# Shaping a nanobody against a bacterial monooxygenase

The target was an antibiotic biosynthesis monooxygenase from Micrococcaceae, possibly one domain of the full protein.

Target sequence: MLNPLPDRQETAGVWLMPVFVAKAGHEAELRDALHSLQTLSRNDPGCLEYTVFSDGQRPGTFILFEGWADNEDLEAHNKEVHVKEFLTGAEPLLAVPLAVTPLTPLT

Starting nanobody: QLQLVESGGGLVQAGGSMRLSCAASGFTDIIAMGWHRQAPGKQRELVAKIFNGKTRYDDSVKGRFTISRDNTKNTVYLQMNSLKVEDTAVYYCAAQIFRVFRVNRYWGQGTQVTVSS

Predicted starting complex, target first:
Amino acid sequence: MLNPLPDRQETAGVWLMPVFVAKAGHEAELRDALHSLQTLSRNDPGCLEYTVFSDGQRPGTFILFEGWADNEDLEAHNKEVHVKEFLTGAEPLLAVPLAVTPLTPLT
Amino acid sequence: QLQLVESGGGLVQAGGSMRLSCAASGFTDIIAMGWHRQAPGKQRELVAKIFNGKTRYDDSVKGRFTISRDNTKNTVYLQMNSLKVEDTAVYYCAAQIFRVFRVNRYWGQGTQVTVSS
Repeated sequence: MLNPLPDRQETAGVWLMPVFVAKAGHEAELRDALHSLQTLSRNDPGCLEYTVFSDGQRPGTFILFEGWADNEDLEAHNKEVHVKEFLTGAEPLLAVPLAVTPLTPLT
Repeated sequence: QLQLVESGGGLVQAGGSMRLSCAASGFTDIIAMGWHRQAPGKQRELVAKIFNGKTRYDDSVKGRFTISRDNTKNTVYLQMNSLKVEDTAVYYCAAQIFRVFRVNRYWGQGTQVTVSS
């Protein structure tokens, strides 16, 4: 029996830009923790993008660019042990509270 | 042409097992495949999803259902064990692709699973 064309739903996804500012002397420790978070998070279901950048003008500042297929995937990601452990370990390394900017793709 | 072809549904007694399969053709760069179900009078809900080898299950099916994917055939399977009357629903295969910051989810036509007591 022939199947008709599948139904389609299109969204922009969920996009975030967290910024991490290390305390003086803790830059390498924060960088290493972020690298581990990046590696693990890229395998979380629904992850479209998860890349940490060093800010080229501000040593010790790191910018995460992350995208998720939907809010359910982001919520599941936030409940992962590797995310909870990262946030606990990173808190004492941050010079300022974590700032997260939501993003909307223009295209 | 894009196709999701589901198979394996039917009638089964409570406590029994059933395996659903869904073959995707015509798609490029599928990032996730999975199964949702819709019982009468309810919204379509996630059952199981597989993305890059990682799985996620609805709590009501954990330990009883197993999702797997054969990437060489772009085919996803749902092994359903210890079936309950509450598992009765239309089961929909889903595939997601991502291009140019757009997420597209495609649905199959659904296959009825009926669990009798």

The target site spanned the segment from Arg8 to Trp15, the stretch from Arg42 to Leu48, the region from Ala69 to Ala76, and Phe65 and Pro105. Numbering is sequential along each chain and follows no antibody scheme.

All structures and effects on binding were predicted, not measured. Each round applied one or two swaps to the best binder so far, called the reference.

## CDR3 and the target's strands

Round 1 combined Q96L and V103F. Gln96 had grazed target Ala69, while Val103 had rested against it and paired backbones with target Thr11. According to the prediction, the swaps made the binder worse at holding the target. No reliable pose emerged to explain why.

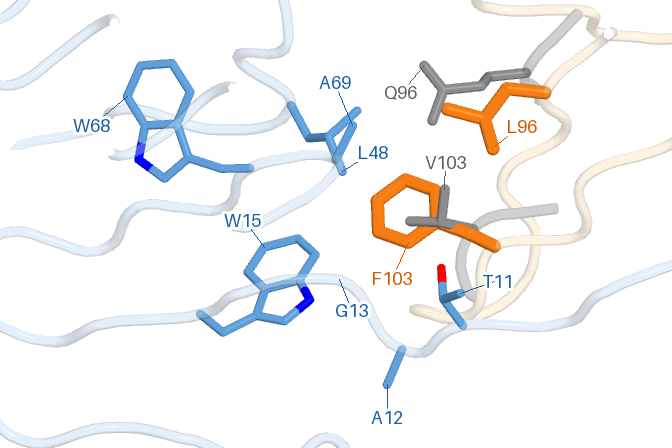
V103F and Q96L near target Thr11 and Ala69, with old side chains gray, new ones orange and target residues blue. Dashes in these pictures mark polar contacts in a single prediction; only those that persist from model to model count as bonds in the text.

Round 2 paired F98L with V100G. Phe98 had lain against target Trp15 and Leu48, and Val100 had no lasting partner. The binder bearing both was predicted to far outperform the reference, and replaced it. Leu98 kept only the Leu48 contact. The binder shifted, its Lys49 gaining a salt bridge to target Asp70 and its Phe51 reaching target Leu48. A smaller side chain, a more flexible loop or both may have allowed this seating.

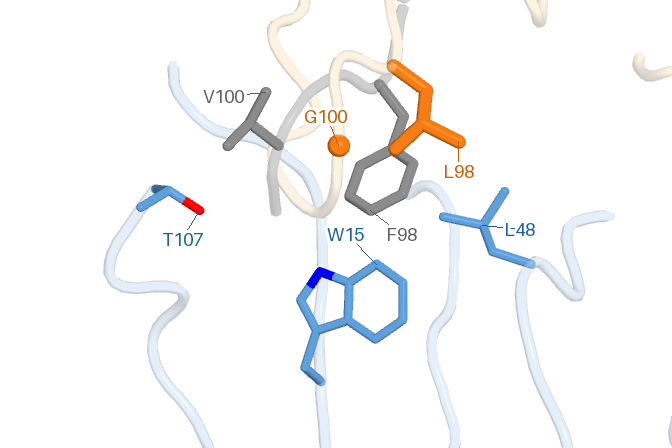
F98L and V100G with target Trp15, Leu48 and Thr107.

Round 3 tried Y106R, replacing a tyrosine that touched and hydrogen-bonded to target Gln9. The variant was modelled as a much weaker binder than the reference. In a shifted pose, Arg106 bonded to the backbone of target Asp7 but lay against target Arg8, where like charges probably repelled.

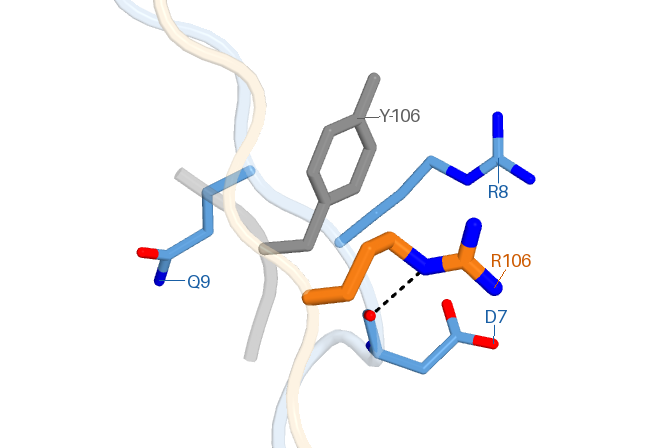
Y106R with target Asp7, Arg8 and Gln9.

## Polar contacts of CDR2 and CDR3

Round 4 combined R56F and R105H. Arg56 had formed a salt bridge with target Asp73 and bonded to the backbone of target Pro45. Arg105 had bridged to target Glu10, Asp70 and Glu72. Set against the reference, the variant's computed binding was far inferior. It could not be placed reliably, but removing positive charges from an acidic surface was a plausible cause.

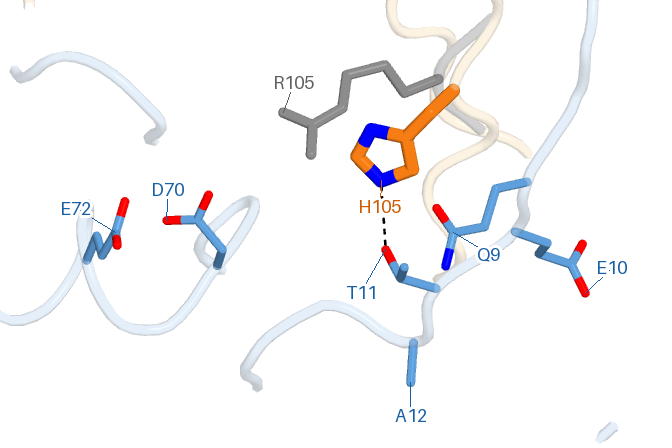
R105H with target Glu10, Asp70 and Glu72.

Round 5 tested K54R, where lysine had bonded to the backbone of target Asn43 and touched target Pro45. Against the target, the variant's predicted performance was on par with the reference, so lysine stayed. Arginine made the same contacts, suggesting that either long, basic side chain served.

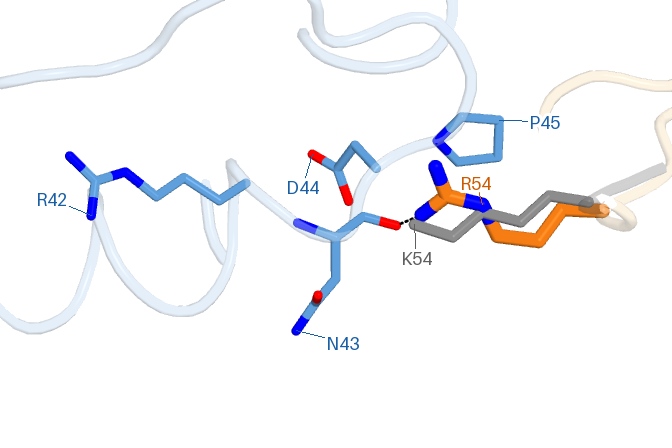
K54R with target Asn43 and Pro45.

Round 6 joined Q96D to V103A. Gln96 had hydrogen-bonded to target Asp70 and the Ala69 backbone. Val103 had paired backbones with target Ala12 and nestled against Gly13 and Ala69. This form was predicted to perform far worse than the reference. Its pose was uncertain, though aspartate may have repelled target Asp70 and alanine may have left a gap.

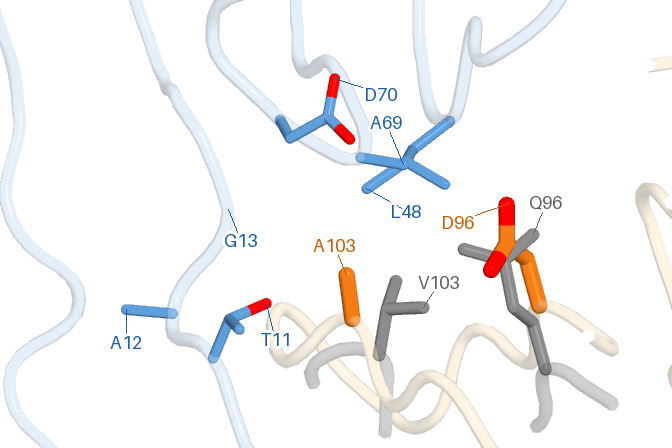
V103A and Q96D with target Ala12, Ala69 and Asp70.

Round 7 made N104T, at an asparagine that only brushed target Gln9, Glu10 and Thr11. According to the prediction, the swap made the binder better at holding the target, and it was kept. Thr104 settled against target Gln9. Its branched side chain may also have favored the extended backbone needed beside a target strand.

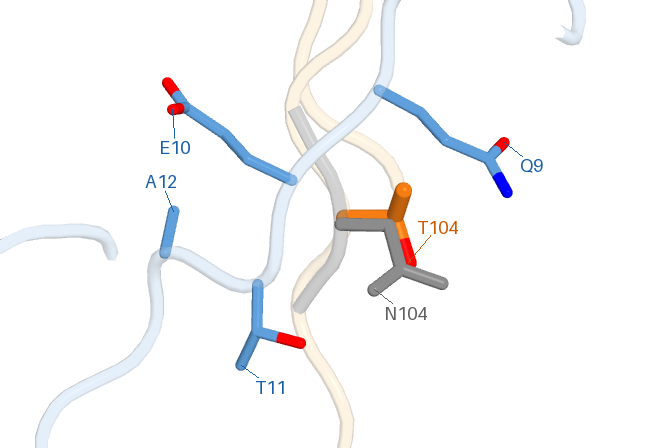
N104T with target Gln9, Glu10 and Thr11.

Round 8 combined R56M and T104Y, changing the binder's partners for target Asp73 and Gln9, respectively. The binder bearing them underperformed the reference in the prediction. Met56 touched target Asp73 and Ala76, while Tyr104 leaned on target Thr11. Losing the salt bridge probably hurt, although tyrosine could have contributed.

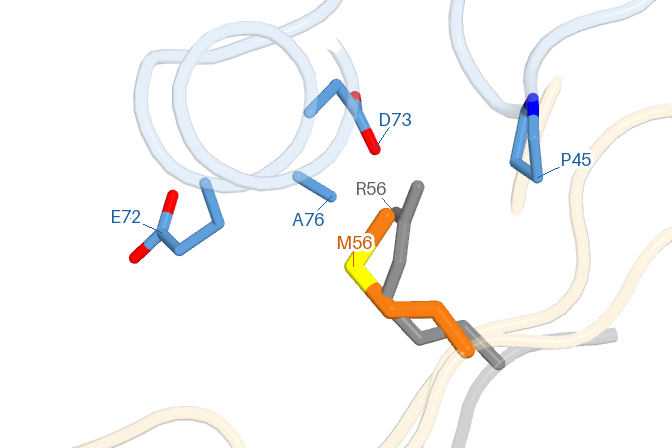
R56M with target Asp73 and Ala76.

Round 9 paired R102A with T104Y. Arg102 had bonded to the backbone of target Thr107, and Thr104 had touched target Gln9. The variant was a weaker predicted binder than the reference. Ala102 found no stable contact, while Tyr104 met target Gln9 and Thr11. Tyrosine was a shared suspect with the previous round, but was not tested alone.

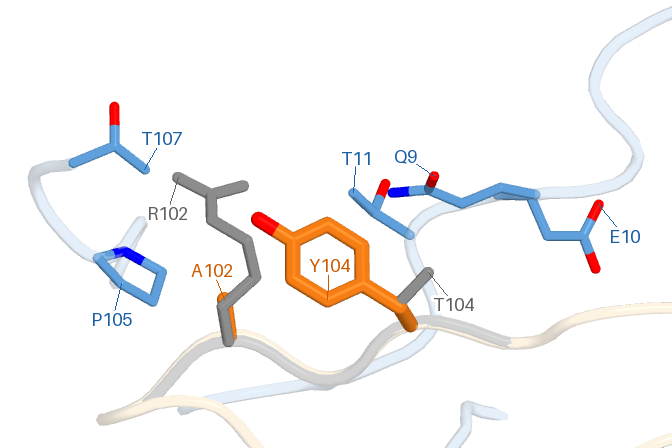
T104Y and R102A with target Gln9, Thr11 and Thr107.

Round 10 tried R56H with L98F. Arg56 had bridged to target Asp73, and Leu98 had touched target Leu48. Compared with the reference, modelled binding was far inferior. His56 made no lasting contact, Phe98 regained target Trp15, and the pose shifted, separating binder Lys49 from target Asp70. The lost charge pairs likely outweighed any added aromatic contact.

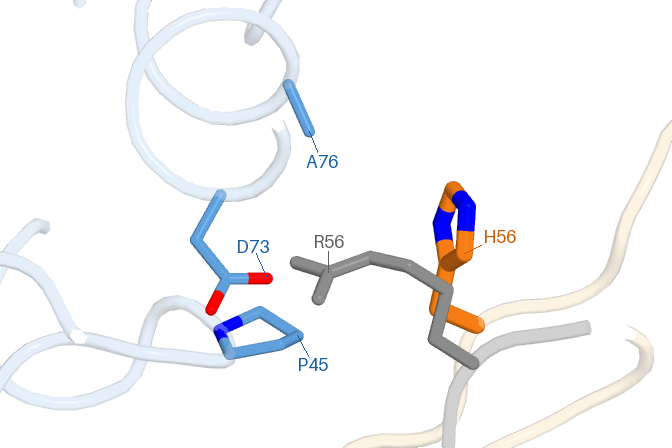
R56H with target Pro45, Asp73 and Ala76.

Round 11 combined R102I and R105Q. Arg102 had bonded to target Thr107, while Arg105 had engaged target Glu10, Asp70 and Glu72. Against the target, the variant was predicted to perform far worse than the reference. The binder moved, placing Ile102 against target Glu10 and Ala12, and the backbone pairing of position 105 slipped from target Glu10 to Gln9. The missing charge at 105 may have loosened this alignment.

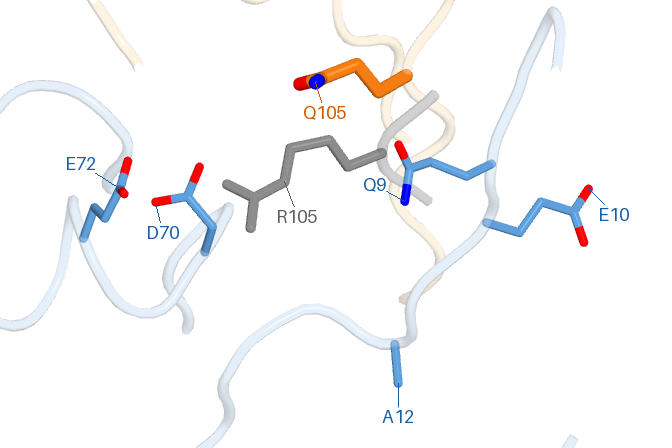
R105Q with target Gln9, Glu10, Asp70 and Glu72.

Round 12 paired T55I with R102I. Thr55 had no regular partner, and Arg102 had bonded to target Thr107. This form performed better than the reference in the prediction, and both swaps were carried forward. Ile55 remained out of contact, while Ile102 met target Pro105. That nonpolar contact may have helped, although the swaps' effects were not separated.

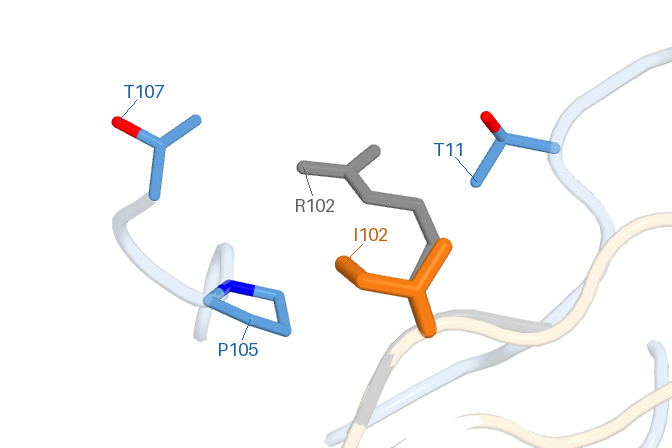
R102I with target Thr11, Pro105 and Thr107.

## The surface around target Leu48 and Ala69

Round 13 tested V103F alone. Valine had fitted against target Ala12, Gly13 and Ala69. According to the prediction, the swap made the binder much worse at holding the target. Phe103 kept the backbone pairing and reached target Leu48 but left Gly13, and binder Gln96 lost its bond to target Ala69. The ring was probably too bulky for this spot.

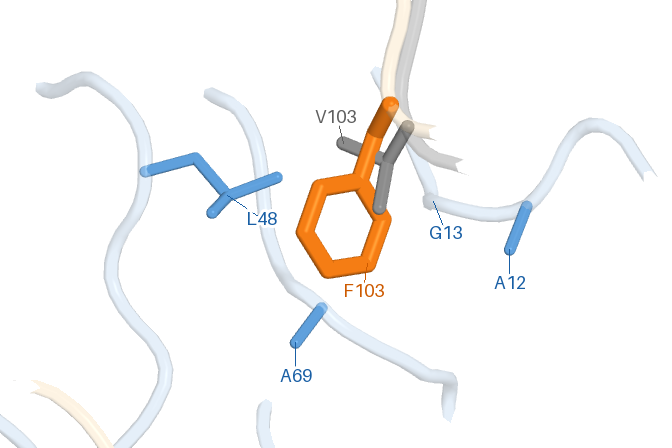
V103F with target Ala12, Gly13, Leu48 and Ala69.

Round 14 combined N52R and L98Y. Asn52 had lacked a consistent contact, and Leu98 had rested on target Leu48. The binder bearing both was predicted to perform like the reference, which stayed. Arg52 skimmed target Cys47 and Leu48, while Tyr98 touched target Trp15 and Leu48. An aromatic ring thus seemed tolerable at 98, so size alone was unlikely to explain round 2.

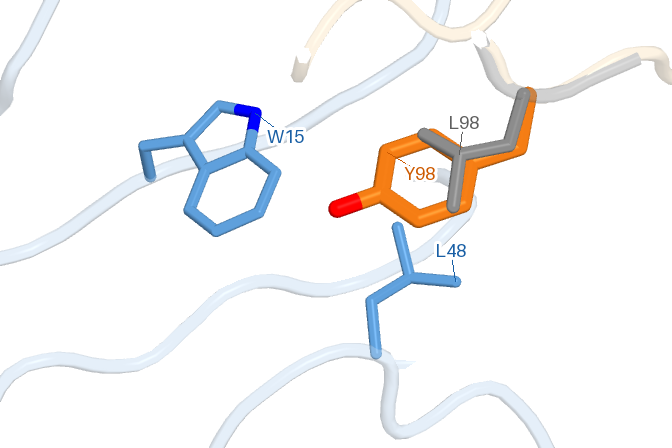
L98Y with target Trp15 and Leu48.

Round 15 joined I31L in CDR1 to F51S in CDR2. Ile31 had grazed target Leu48, whereas Phe51 had covered target Pro45, Gly46, Leu48 and Ala69. The variant was computed to be a far weaker binder than the reference. Leu31 rested against target Leu48, but Ser51 only brushed target Gly46. Losing the ring's broad coverage was the likelier cause.

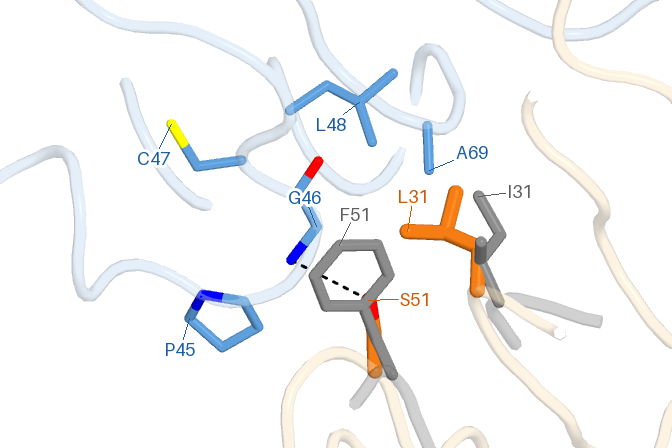
F51S and I31L with target Pro45, Gly46, Leu48 and Ala69.

## The target's acidic patch and neighboring loop

Round 16 tried K54R with R56K. Lys54 had contacted target Asn43 and Pro45, and Arg56 had engaged target Pro45, Asp73 and Ala76. Set against the reference, predicted binding was inferior. Arg54 added a bond to target Asn43, but Lys56 merely skimmed target Glu72 and Ala76. Since K54R alone had been neutral, position 56 probably needed arginine's reach and hydrogen bonding as well as its charge.

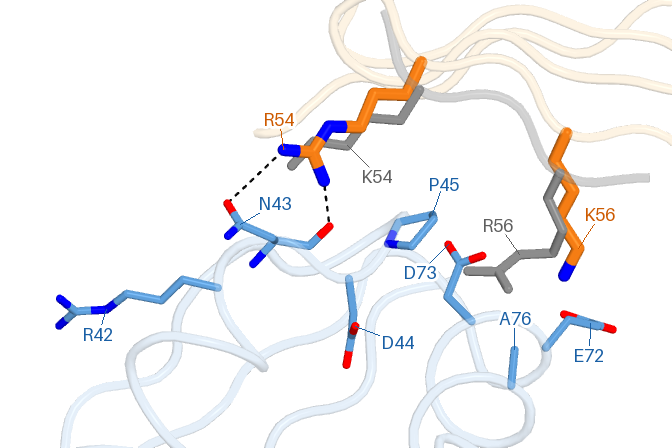
K54R and R56K with target Asn43, Pro45, Asp73 and Ala76.

Round 17 combined R105N and Y106D. Arg105 had bridged to target Glu10, Asp70 and Glu72, and Tyr106 had leaned on target Gln9. Against the target, the variant was expected to perform far worse than the reference. No dependable pose was obtained, but removing a positive charge and adding a negative one likely suited this acidic region poorly.

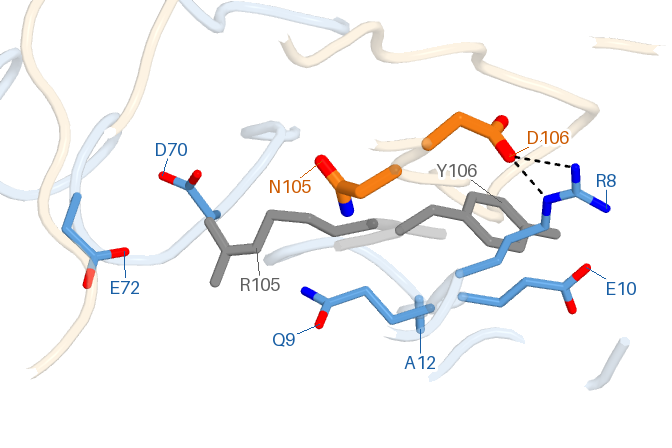
R105N and Y106D with target Gln9, Glu10, Asp70 and Glu72.

Round 18 paired F51Q with R105L. Phe51 had covered the target's Pro45 loop, and Arg105 had held its acidic patch. This form was modelled as performing worse than the reference. In a shifted pose, Gln51 bonded to the backbones of target Arg42, Gly46 and Cys47, while Leu105 paired backbones with target Gln9. The new bonds apparently did not repay the lost packing and salt bridges.

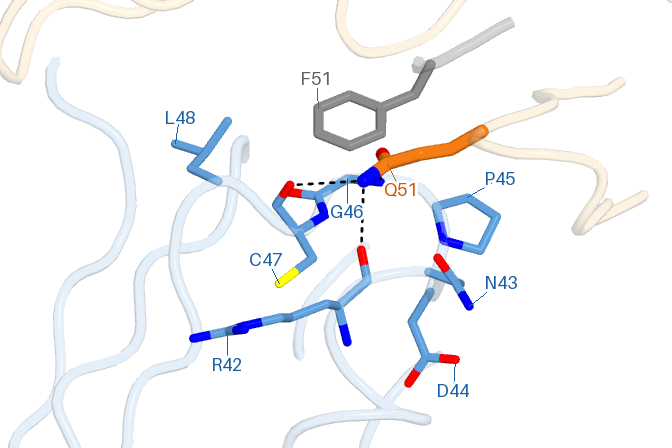
F51Q with target Arg42, Pro45, Gly46 and Cys47.

Round 19 tested R105K, at the arginine linking target Glu10, Asp70 and Glu72. According to the prediction, the swap made the binder no better or worse at holding the target, and arginine stayed. Lysine kept the backbone pairing with target Glu10 but bridged only to target Asp70, suggesting that a positive charge there sufficed.

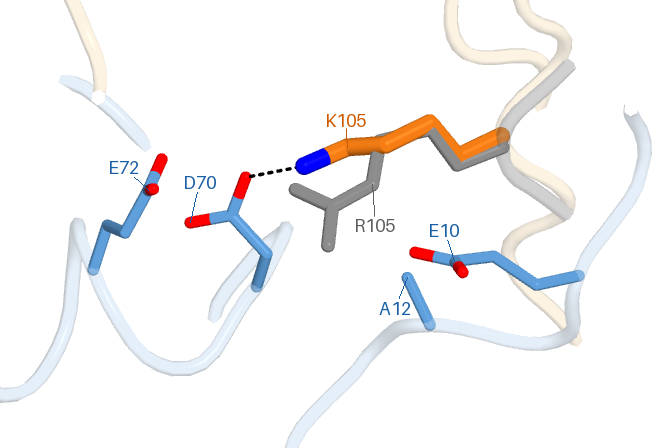
R105K with target Glu10, Asp70 and Glu72.

## The whole interface

The best design came from round 12 and carried T55I, F98L, V100G, R102I and N104T. Its predicted binding was far better than that of the start, and its interface was modelled with confidence.

Final nanobody: QLQLVESGGGLVQAGGSMRLSCAASGFTDIIAMGWHRQAPGKQRELVAKIFNGKIRYDDSVKGRFTISRDNTKNTVYLQMNSLKVEDTAVYYCAAQILRGFIVTRYWGQGTQVTVSS

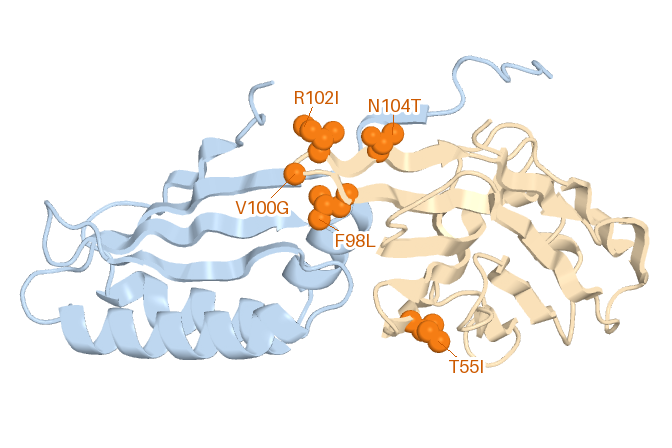
The final complex, with the target pale blue, the binder pale orange and side chains that differ from the start as orange spheres.

The predictions favored positive charge facing the target's acidic residues: binder Lys49 near Asp70 and Asp73, arginine specifically at 56, and arginine or lysine at 105. Binder Gln96 added hydrogen bonds nearby, and either basic residue served at 54.

They also favored closely fitted nonpolar side chains: a broad ring at 51 over the target's Pro45 loop and a compact valine at 103. Binder Phe101, never varied, lay against target Trp15, Phe65 and Pro105. Threonine was preferred at 104, while Leu98 with Gly100, and Ile55 with Ile102, were supported as pairs. The changes to avoid, on these predictions, were bulk at 103, arginine at 106 beside target Arg8 and, judging from paired swaps, a polar replacement for Phe51 or loss of positive charge at 56 or 105.